Biochemist: The target is a bacterial phosphoglycolate phosphatase: MSDNPLDTNFQKKNEFLIGIDSDGCAFDSMEIKHKECFIPNFINYFGLQPISKYAREAAEFTNLYSKWRGANRFISYTLALDLLEERPEVQSRNVTVPKLQGVRDWLERETKLGNPTLTAEVEKTKDADLELALKWSLAVNEMIADMVHDVPPYPNVRESLQKLDPVADMIVCSATPNEALNKEWEEHDIAQYVDAICGQEAGSKKETLGQAKACGYEAEKVLMIGDAPGDMKAAEAVGALFYPINPGAEEASWERFIGEACDKFLKGEYAGEYQAKVIAEFDSYLPELPPWKR

The starting design is a 75-residue minibinder: MSEELRALFWEAKSLMKQARNADREEFLEIIERMRELFKEFDEVLEEEEDDDGESGESSYIRSRIAFWKEQLGDN

A model of the two together, with the target as the first chain:
């Protein structure tokens, strides 16, 4: 089987092309993954129990409600440690926050961040910080595999796909491995509305959206729907339009999509002033500074 | 499904559980054993012929081994 479904049977059938992100966009899965899997293990493995409230606040901001949403876990959680260390409430408790210098050094030399490359680096260097980060990251993925199931799409996602199906070609663009991504979309009976499900093996979101667009769609008739800065950047890189699902207001974002934005896109009225306003709103949901520094 | 595949699965599951709290030397030994275990699993799987397709248990076990393989990567 092809790792990239766009290589086999994808072709332009409709005037419009829609790229859709999965986690935190179509499915309410970003919250459960971070709040129930990443963060509890973050607290446990890095010894943050004495400051667990603040560890949770820092990790939630960094990963869910900041400009770093969608960043690699080793980048975002070391950023969370930095925010945690400078927090006055943490300083007053006289707790040592781990630096993880071995991880930070690895981040400077590694081009493909992930558990496989981290495992190889642990075996090669035997660095204690890398070993700890690997234990954390393996525990996170094990907990996700066990806990994250029966997570439905957001309200109005199915209805939006049904509305678009007769007039648009649709692809899923996600960093999730193909097998897990296909299972998730099939589990909820919405896979039939999309023409290709492009996970990690298919390429980056920019690459898969760009490949699909190259099948002959006009730029203003291509829309990327996503929840993170990386989704917006993928759209910009290929000359597509962008519709955000705002973190923490996902249901409202989908309600507006099906009730207003979708029709504007189909009528050629989305680009320009409307999109600029919607993107400005999106930026306000993903600030650089956390609430306790603003 | 063979008892050999089931035994390898339970060893892998036990090793991954032990890895959570292993000291440094133990952790590295667990990773090394997991890589050997993946090869053993593939060899046993290849030697077995099953024209009836997969059972629910067999499919689950293969999926879990594949999951751990993907996490640890090739050497």
């Amino acid at each position: 089987m092809s790792d990239n479904p766009l290589d086999t049977n994808f072709q332009k059938k409709n005037e419009f092309l829609i790229g859709i992100d999965s986690d935190g966009c179509a499915f309410d899965s970003m919250e459960i993954k971070h709040k129930e899997c990443f963060i509890p293990n973050f607290i446990n493995y890095f010894g943050l129990q004495p400051i667990s409230k603040y560890a949770r606040e820092a990790a939630e901001f960094t990963n869910l409600y900041s400009k770093w949403r969608g960043a690699n876990r080793f980048i975002s959680y070391t950023l969370a440690l930095d925010l945690l260390e400078e927090r006055p409430e943490v300083q007053s408790r006289n707790v040592t926050v781990p630096k993880l210098q071995g991880v930070r050094d690895w981040l400077e030399r590694e081009t493909k961040l992930g558990n496989p490359t981290l495992t190889a680096e642990v075996e090669k260097t035997k660095d204690a910080d890398l070993e700890l980060a690997l234990k954390w990251s393996l525990a996170v993925n094990e907990m996700i595999a066990d806990m994250v199931h029966d997570v439905p799409p957001y309200p109005n996602v199915r209805e939006s796909l049904q509305k678009l199906d007769p007039v648009a070609d649709m692809i899923v663009c996600s960093a999730t491995p193909n097998e897990a991504l296909n299972k998730e979309w099939e589990e909820h009976d919405i896979a039939q509305y999309v023409d290709a499900i492009c996970g990690q093996e298919a390429g980056s979101k920019k690459e898969t959206l760009g490949q699909a667009k190259a099948c002959g769609y006009e730029a203003e008739k291509v829309l990327m729907i996503g929840d993170a800065p990386g989704d917006m950047k993928a759209a910009e890189a290929v000359g597509a339009l962008f519709y955000p699902i705002n973190p923490g207001a996902e249901e409202a974002s989908w309600e507006r999509f099906i009730g207003e934005a979708c029709d504007k896109f189909l009528k050629g009225e989305y680009a320009g002033e409307y999109q600029a306003k919607v993107i400005a709103e999106f930026d306000s949901y993903l600030p650089e500074l956390p609430p306790w520094k603003r | 499904m063979s008892e050999e595949l089931r035994a390898l699965f339970w060893e892998a599951k036990s090793l991954m559980k032990q890895a959570r709290n292993a000291d440094r030397e133990e952790f590295l030994e667990i990773i090394e054993r997991m890589r050997e275990l993946f090869k053993e699993f593939d060899e046993v799987l290849e030697e077995e012929e099953d024209d009836d397709g997969e059972s629910g248990e067999s499919s689950y076990i293969r999926s879990r081994i594949a999951f751990w393989k993907e996490q640890l990567g090739d050497n």

How does it sit?

Structural biologist: Its second and third helices lie against a mostly helical surface. Binder Phe27 nestles among target Glu131, Leu134, Lys135 and Leu138, while binder Gln71 hydrogen-bonds to Asn115 and Asn141. The binder's Arg35 and Arg64 pair with target Glu123 and Glu142, respectively. All structures and binding outcomes here are predictions, with nothing measured.

Biochemist: What does Arg24→Gly/Arg35→Lys/Ser59→Lys do to the binder?

Structural biologist: This mutant is predicted to bind far better and becomes the working design. Arg24 touched target Lys126 and Glu131; Gly24 makes a backbone hydrogen bond to Glu131, and neighbouring Asp23 gains a salt bridge to target Lys135, despite nearing Glu131. Lys35 keeps the Glu123 pairing, and position 59 stays off the interface. Glycine may let the loop settle closer, but the mutations came together.

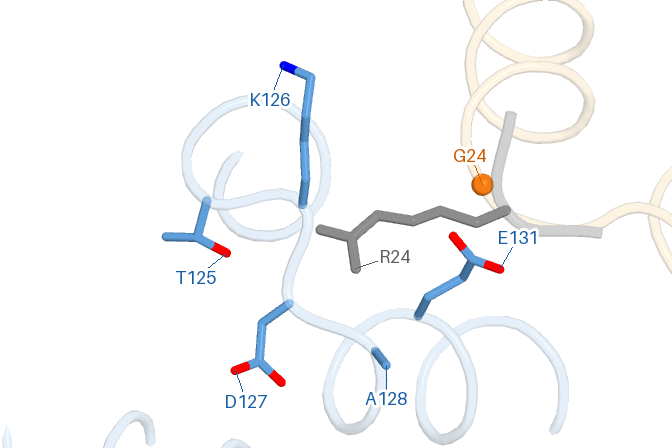
Arg24→Gly near target Lys126 and Glu131, with the old side chain gray, the new residue orange and the target's residues blue. In every panel, a dashed line is a polar contact in that particular model; some don't hold up in repeat predictions, and the text doesn't count them.

Biochemist: And Phe27→Ile?

Structural biologist: The predicted effect is strongly negative. Isoleucine still touches target Glu131 and Lys135 but loses Leu134, and binder Leu72 leaves Leu138. The shorter, branched side chain probably cannot fill the ring's space.

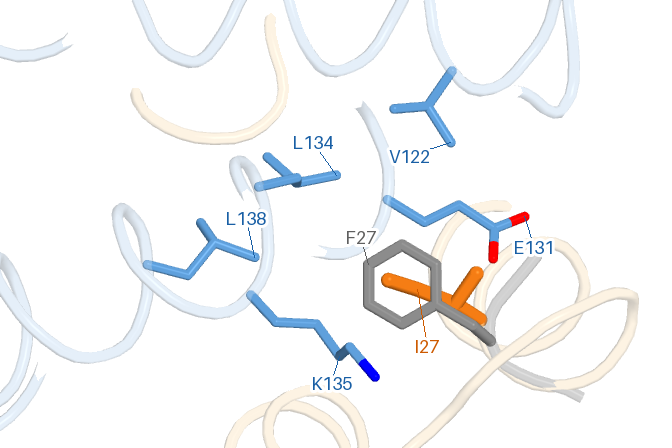
Phe27→Ile among target Glu131, Leu134, Lys135 and Leu138.

Biochemist: What about Asp23→Phe/Leu72→Asp/Gly73→Gln?

Structural biologist: It is predicted to bind much more weakly. Position 23 loses its salt bridge to target Lys135, position 72 loses its hydrophobic contact with Leu138, and Gln73 only grazes the target. The binder shifts, and its Gln71 loses the hydrogen bonds to Asn115 and Asn141. Putting a charge beside the target's leucine may be part of the cost.

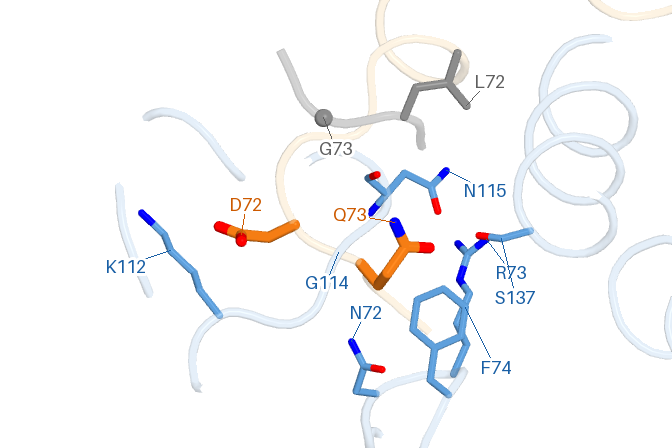
Leu72→Asp/Gly73→Gln near target Asn72, Arg73 and Asn115, with the old binder laid onto the new pose.

Biochemist: How does Gly24→Lys/Phe27→Trp fare?

Structural biologist: It is predicted to bind far worse. Gly24 bonded to target Glu131 and Phe27 reached Leu134, but the mutant cannot be placed reliably, so its contacts are unknown. Two larger residues might crowd this corner.

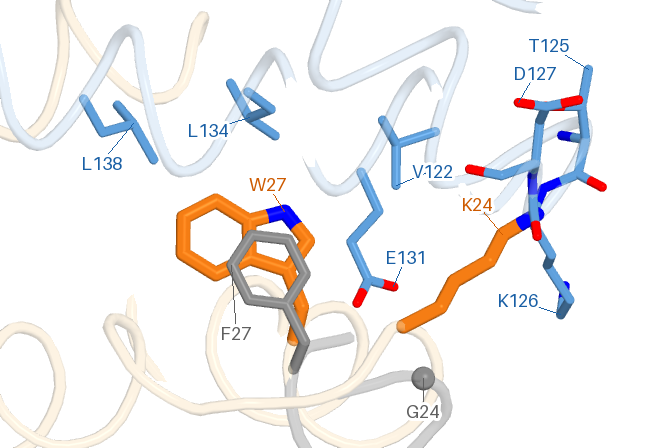
Gly24→Lys/Phe27→Trp laid onto the earlier pose, near target Lys126, Glu131 and Leu134.

Biochemist: And Phe27→Trp/Phe67→Leu/Glu70→Met?

Structural biologist: Here the predicted effect is large and negative. Trp27 keeps target Leu134 and Lys135 but trades Glu131 for Val122. On the third helix, Leu67 loses phenylalanine's contacts with target Asn141, Glu142 and Ala145, while Met70 reaches Pro177 and Gln200. Trp27 is suspect, appearing in both this mutant and the previous one, but neither isolates it.

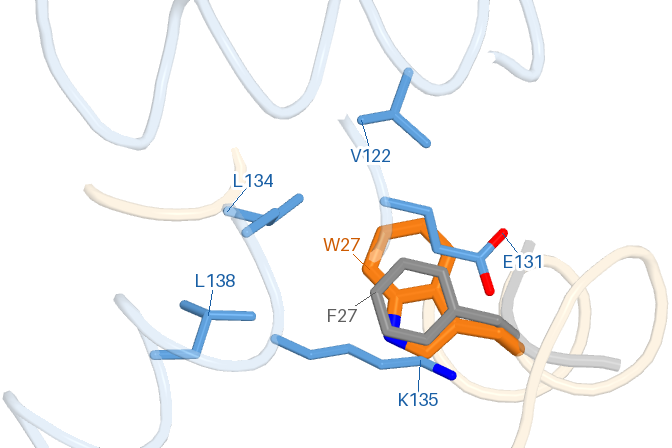
Phe27→Trp beside target Val122, Leu134 and Lys135.

Biochemist: What does Lys35→Arg do?

Structural biologist: Predicted binding is about the same, so lysine stays. Either positive side chain pairs with target Glu123. This reversal suggests that the earlier gain came from position 24 or 59, more plausibly 24, which touches the target.

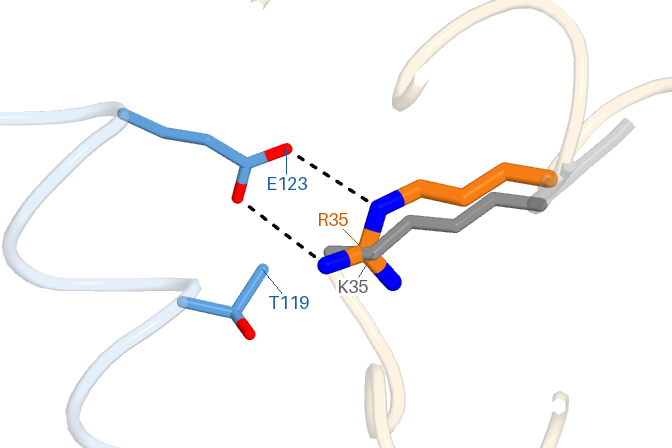
Lys35→Arg near target Thr119 and Glu123.

Biochemist: What about Ile31→Val/Lys35→Ile?

Structural biologist: That mutant is predicted to bind far more weakly, and its placement is uncertain. Ile31 only brushed target Thr119 and Glu123, whereas Lys35 formed a salt bridge. Isoleucine cannot replace that charge, a likely cost, though the smaller valine may contribute.

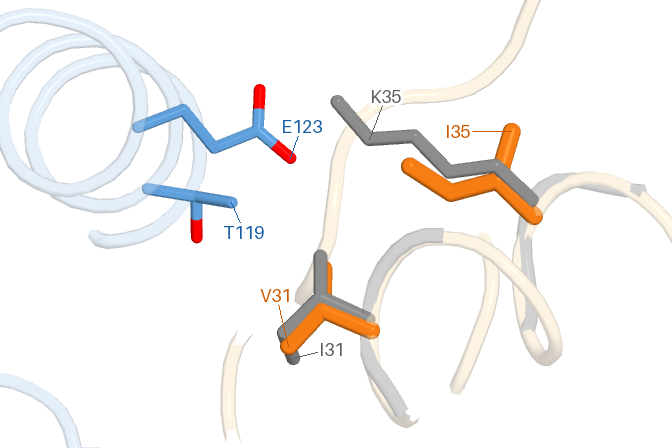
Ile31→Val/Lys35→Ile beside target Thr119 and Glu123.

Biochemist: And Phe67→Gln/Glu70→Tyr?

Structural biologist: It is predicted to bind more tightly, and both mutations join the working design. Gln67 gives up the ring's contacts with target Asn141, Glu142 and Ala145, but Tyr70 rests against Pro116, which glutamate hardly reached. Binder Met16, Arg20 and Gln71 also gain contacts. Aromatic rings sit well on proline, which may explain the gain, although neither mutation appears alone.

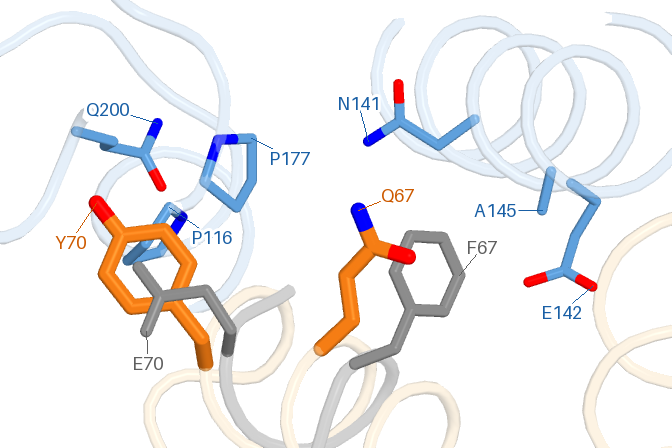
Phe67→Gln/Glu70→Tyr near target Pro116, Asn141, Glu142 and Pro177.

Biochemist: What happens with Gln71→Leu?

Structural biologist: The predicted effect is sharply negative, leaving no dependable arrangement of the complex. Gln71 hydrogen-bonded to target Asn115 and Asn141 while lying against Leu138. Leucine is similar in size but its side chain cannot hydrogen-bond, so polarity appears to matter here.

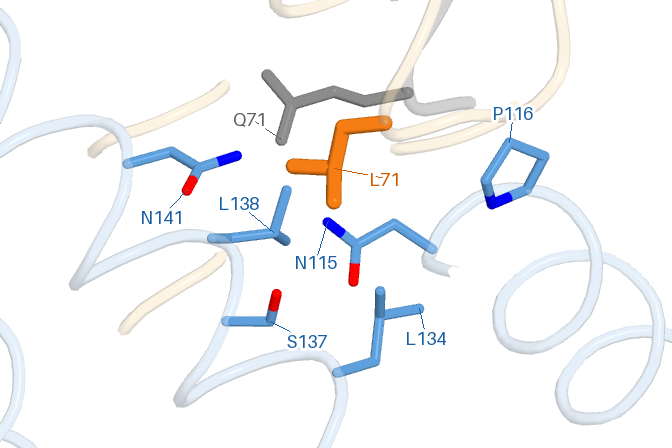
Gln71→Leu among target Asn115, Leu138 and Asn141.

Biochemist: And Glu32→Ser?

Structural biologist: The predicted effect is neutral, so Glu32 remains. Serine removes a negative charge near target Glu123 and makes no lasting contact itself. That repulsion presumably costs little.

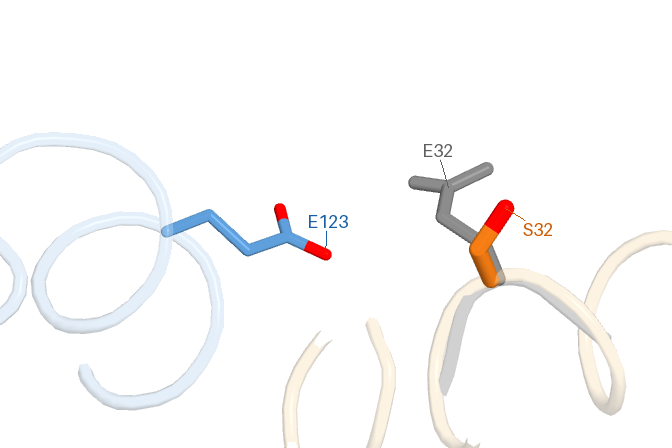
Glu32→Ser near target Glu123.

Biochemist: How about Gly24→Gln/Tyr70→Lys/Gln71→Leu?

Structural biologist: It is predicted to bind much worse, with no trustworthy placement. It replaces the glycine beside target Glu131, the ring on Pro116 and the amide linking Asn115 and Asn141. Leu71 was very damaging alone and could suffice to explain this, so the other mutations are hard to judge.

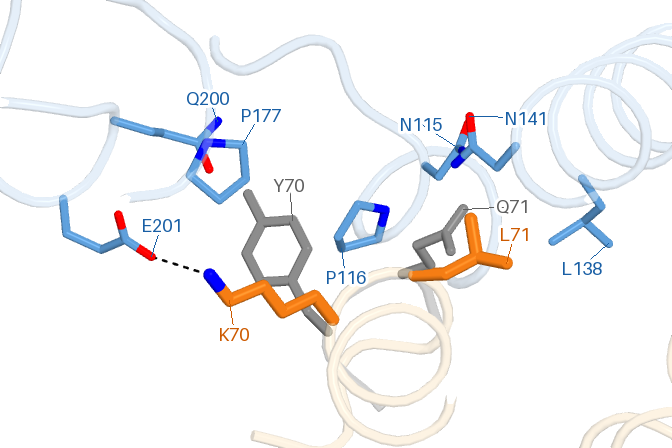
Tyr70→Lys/Gln71→Leu near target Asn115, Pro116 and Asn141.

Biochemist: What does Lys13→Tyr/Leu28→Asn/Trp68→Ala do?

Structural biologist: This mutant is predicted to bind far more weakly. Lys13 only skimmed target Asp146, but Leu28 lay against Glu123 and Lys126, and Trp68 both leaned on Glu142 and hydrogen-bonded to it. Shrinking those two may loosen both helices, though the new complex is too uncertain to show that.

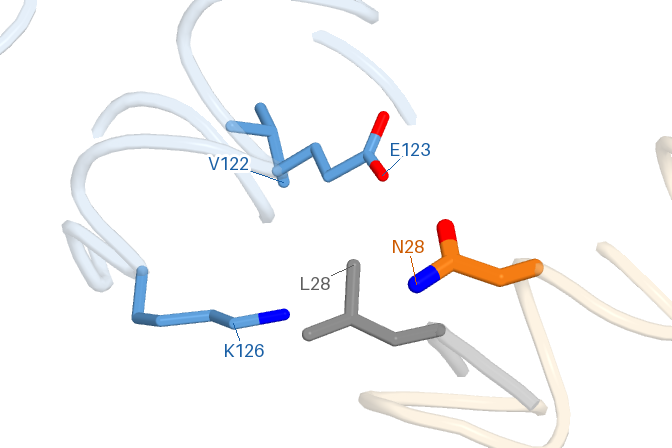
Leu28→Asn beside target Val122, Glu123 and Lys126.

Biochemist: And Arg20→Ile?

Structural biologist: The predicted effect is positive, so Ile20 enters the working design. On the first helix, arginine touched target Tyr45 and Ala139. Isoleucine keeps Ala139, adds Leu138 and makes a backbone hydrogen bond to Tyr45. A compact hydrophobic side chain seems better suited to this nonpolar patch than a long, charged one.

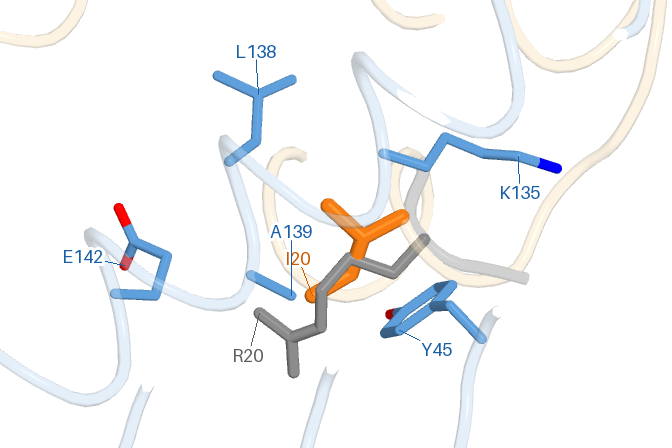
Arg20→Ile near target Tyr45, Leu138 and Ala139.

Biochemist: What about Leu28→Phe/Glu32→Arg?

Structural biologist: It is predicted to bind about equally well, and neither mutation is kept. Phe28 adds target Val122 to leucine's contacts with Glu123 and Lys126. Arg32 removes the like charge near Glu123 but forms no stable salt bridge. This edge seems to tolerate extra bulk without rewarding it.

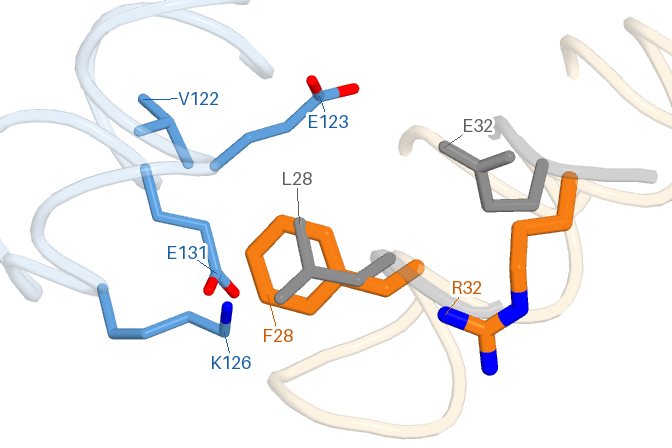
Leu28→Phe/Glu32→Arg beside target Val122, Glu123 and Lys126.

Biochemist: How does Gln71→His/Leu72→Trp fare?

Structural biologist: It is predicted to bind far worse. His71 lacks glutamine's hydrogen bonds to target Asn115 and Asn141, while Trp72 keeps leucine's contact with Leu138. Binder Tyr70 gains a hydrogen bond to Gln200, but binder Lys13 loses the salt bridges it now makes to Glu142 and Asp146. Histidine's geometry may be unsuitable, or tryptophan's bulk may displace the helix.

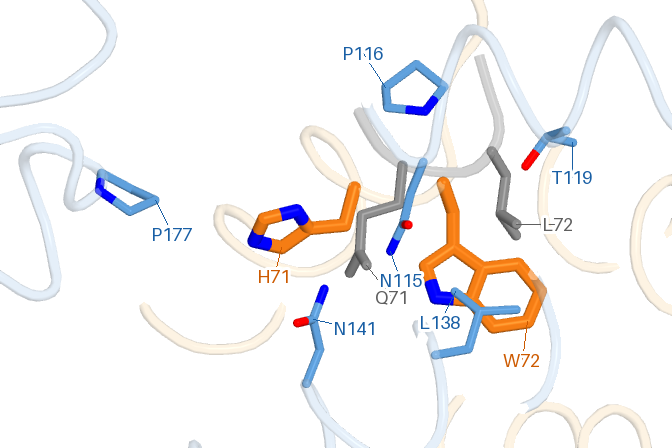
Gln71→His/Leu72→Trp near target Asn115, Leu138 and Asn141.

Biochemist: And Arg33→Glu/Glu43→Ala/Gln71→Asp?

Structural biologist: Predicted binding is essentially unchanged, and the working design stands. Binder positions 33 and 43 make no persistent target contact before or after. Asp71 preserves the hydrogen bonds to target Asn115 and Asn141, suggesting that these bonds matter more than glutamine itself.

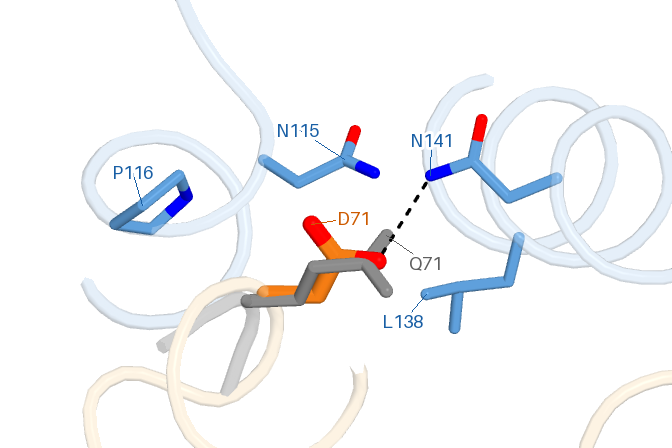
Gln71→Asp among target Asn115, Leu138 and Asn141.

Biochemist: Which design comes out best?

Structural biologist: The one carrying Arg20→Ile/Arg24→Gly/Arg35→Lys/Ser59→Lys/Phe67→Gln/Glu70→Tyr. It is predicted to bind far better than the start, with a confidently modelled interface.

Its sequence is: MSEELRALFWEAKSLMKQAINADGEEFLEIIERMKELFKEFDEVLEEEEDDDGESGESKYIRSRIAQWKYQLGDN

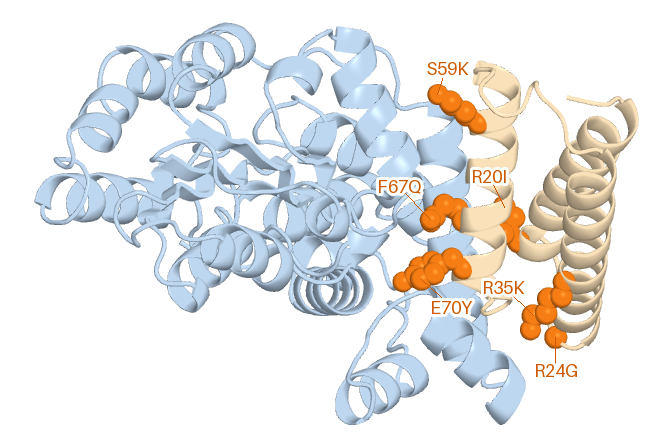
The final complex, with the target pale blue, the binder pale orange and side chains that differ from the start as orange spheres.

Biochemist: So what does this target want from a binder?

Structural biologist: The predictions favor well-fitted hydrophobic side chains around target Leu134, Leu138 and Ala139, supplied by binder Phe27, Ile20 and Leu72. Position 71 needs a side chain that hydrogen-bonds to target Asn115 and Asn141, as glutamine and aspartate both do. Binder Gly24 in the loop and Tyr70 against target Pro116, alongside binder Gln67, are also favored, though only as parts of combined changes.

Around these, positive residues meet the target's acids: lysine or arginine at binder position 35 for Glu123, and binder Lys13 and Arg64 for Glu142 and Asp146. Binder Leu28 and Trp68 add contact, while position 32 is permissive.

The clearest things to avoid are isoleucine at 27 and leucine at 71. Combinations that enlarge Gly24, put tryptophan at 27, remove the charge at 35, shrink Leu28 and Trp68, or replace Leu72 with aspartate or tryptophan are also predicted to bind much worse, though the blame within each remains uncertain.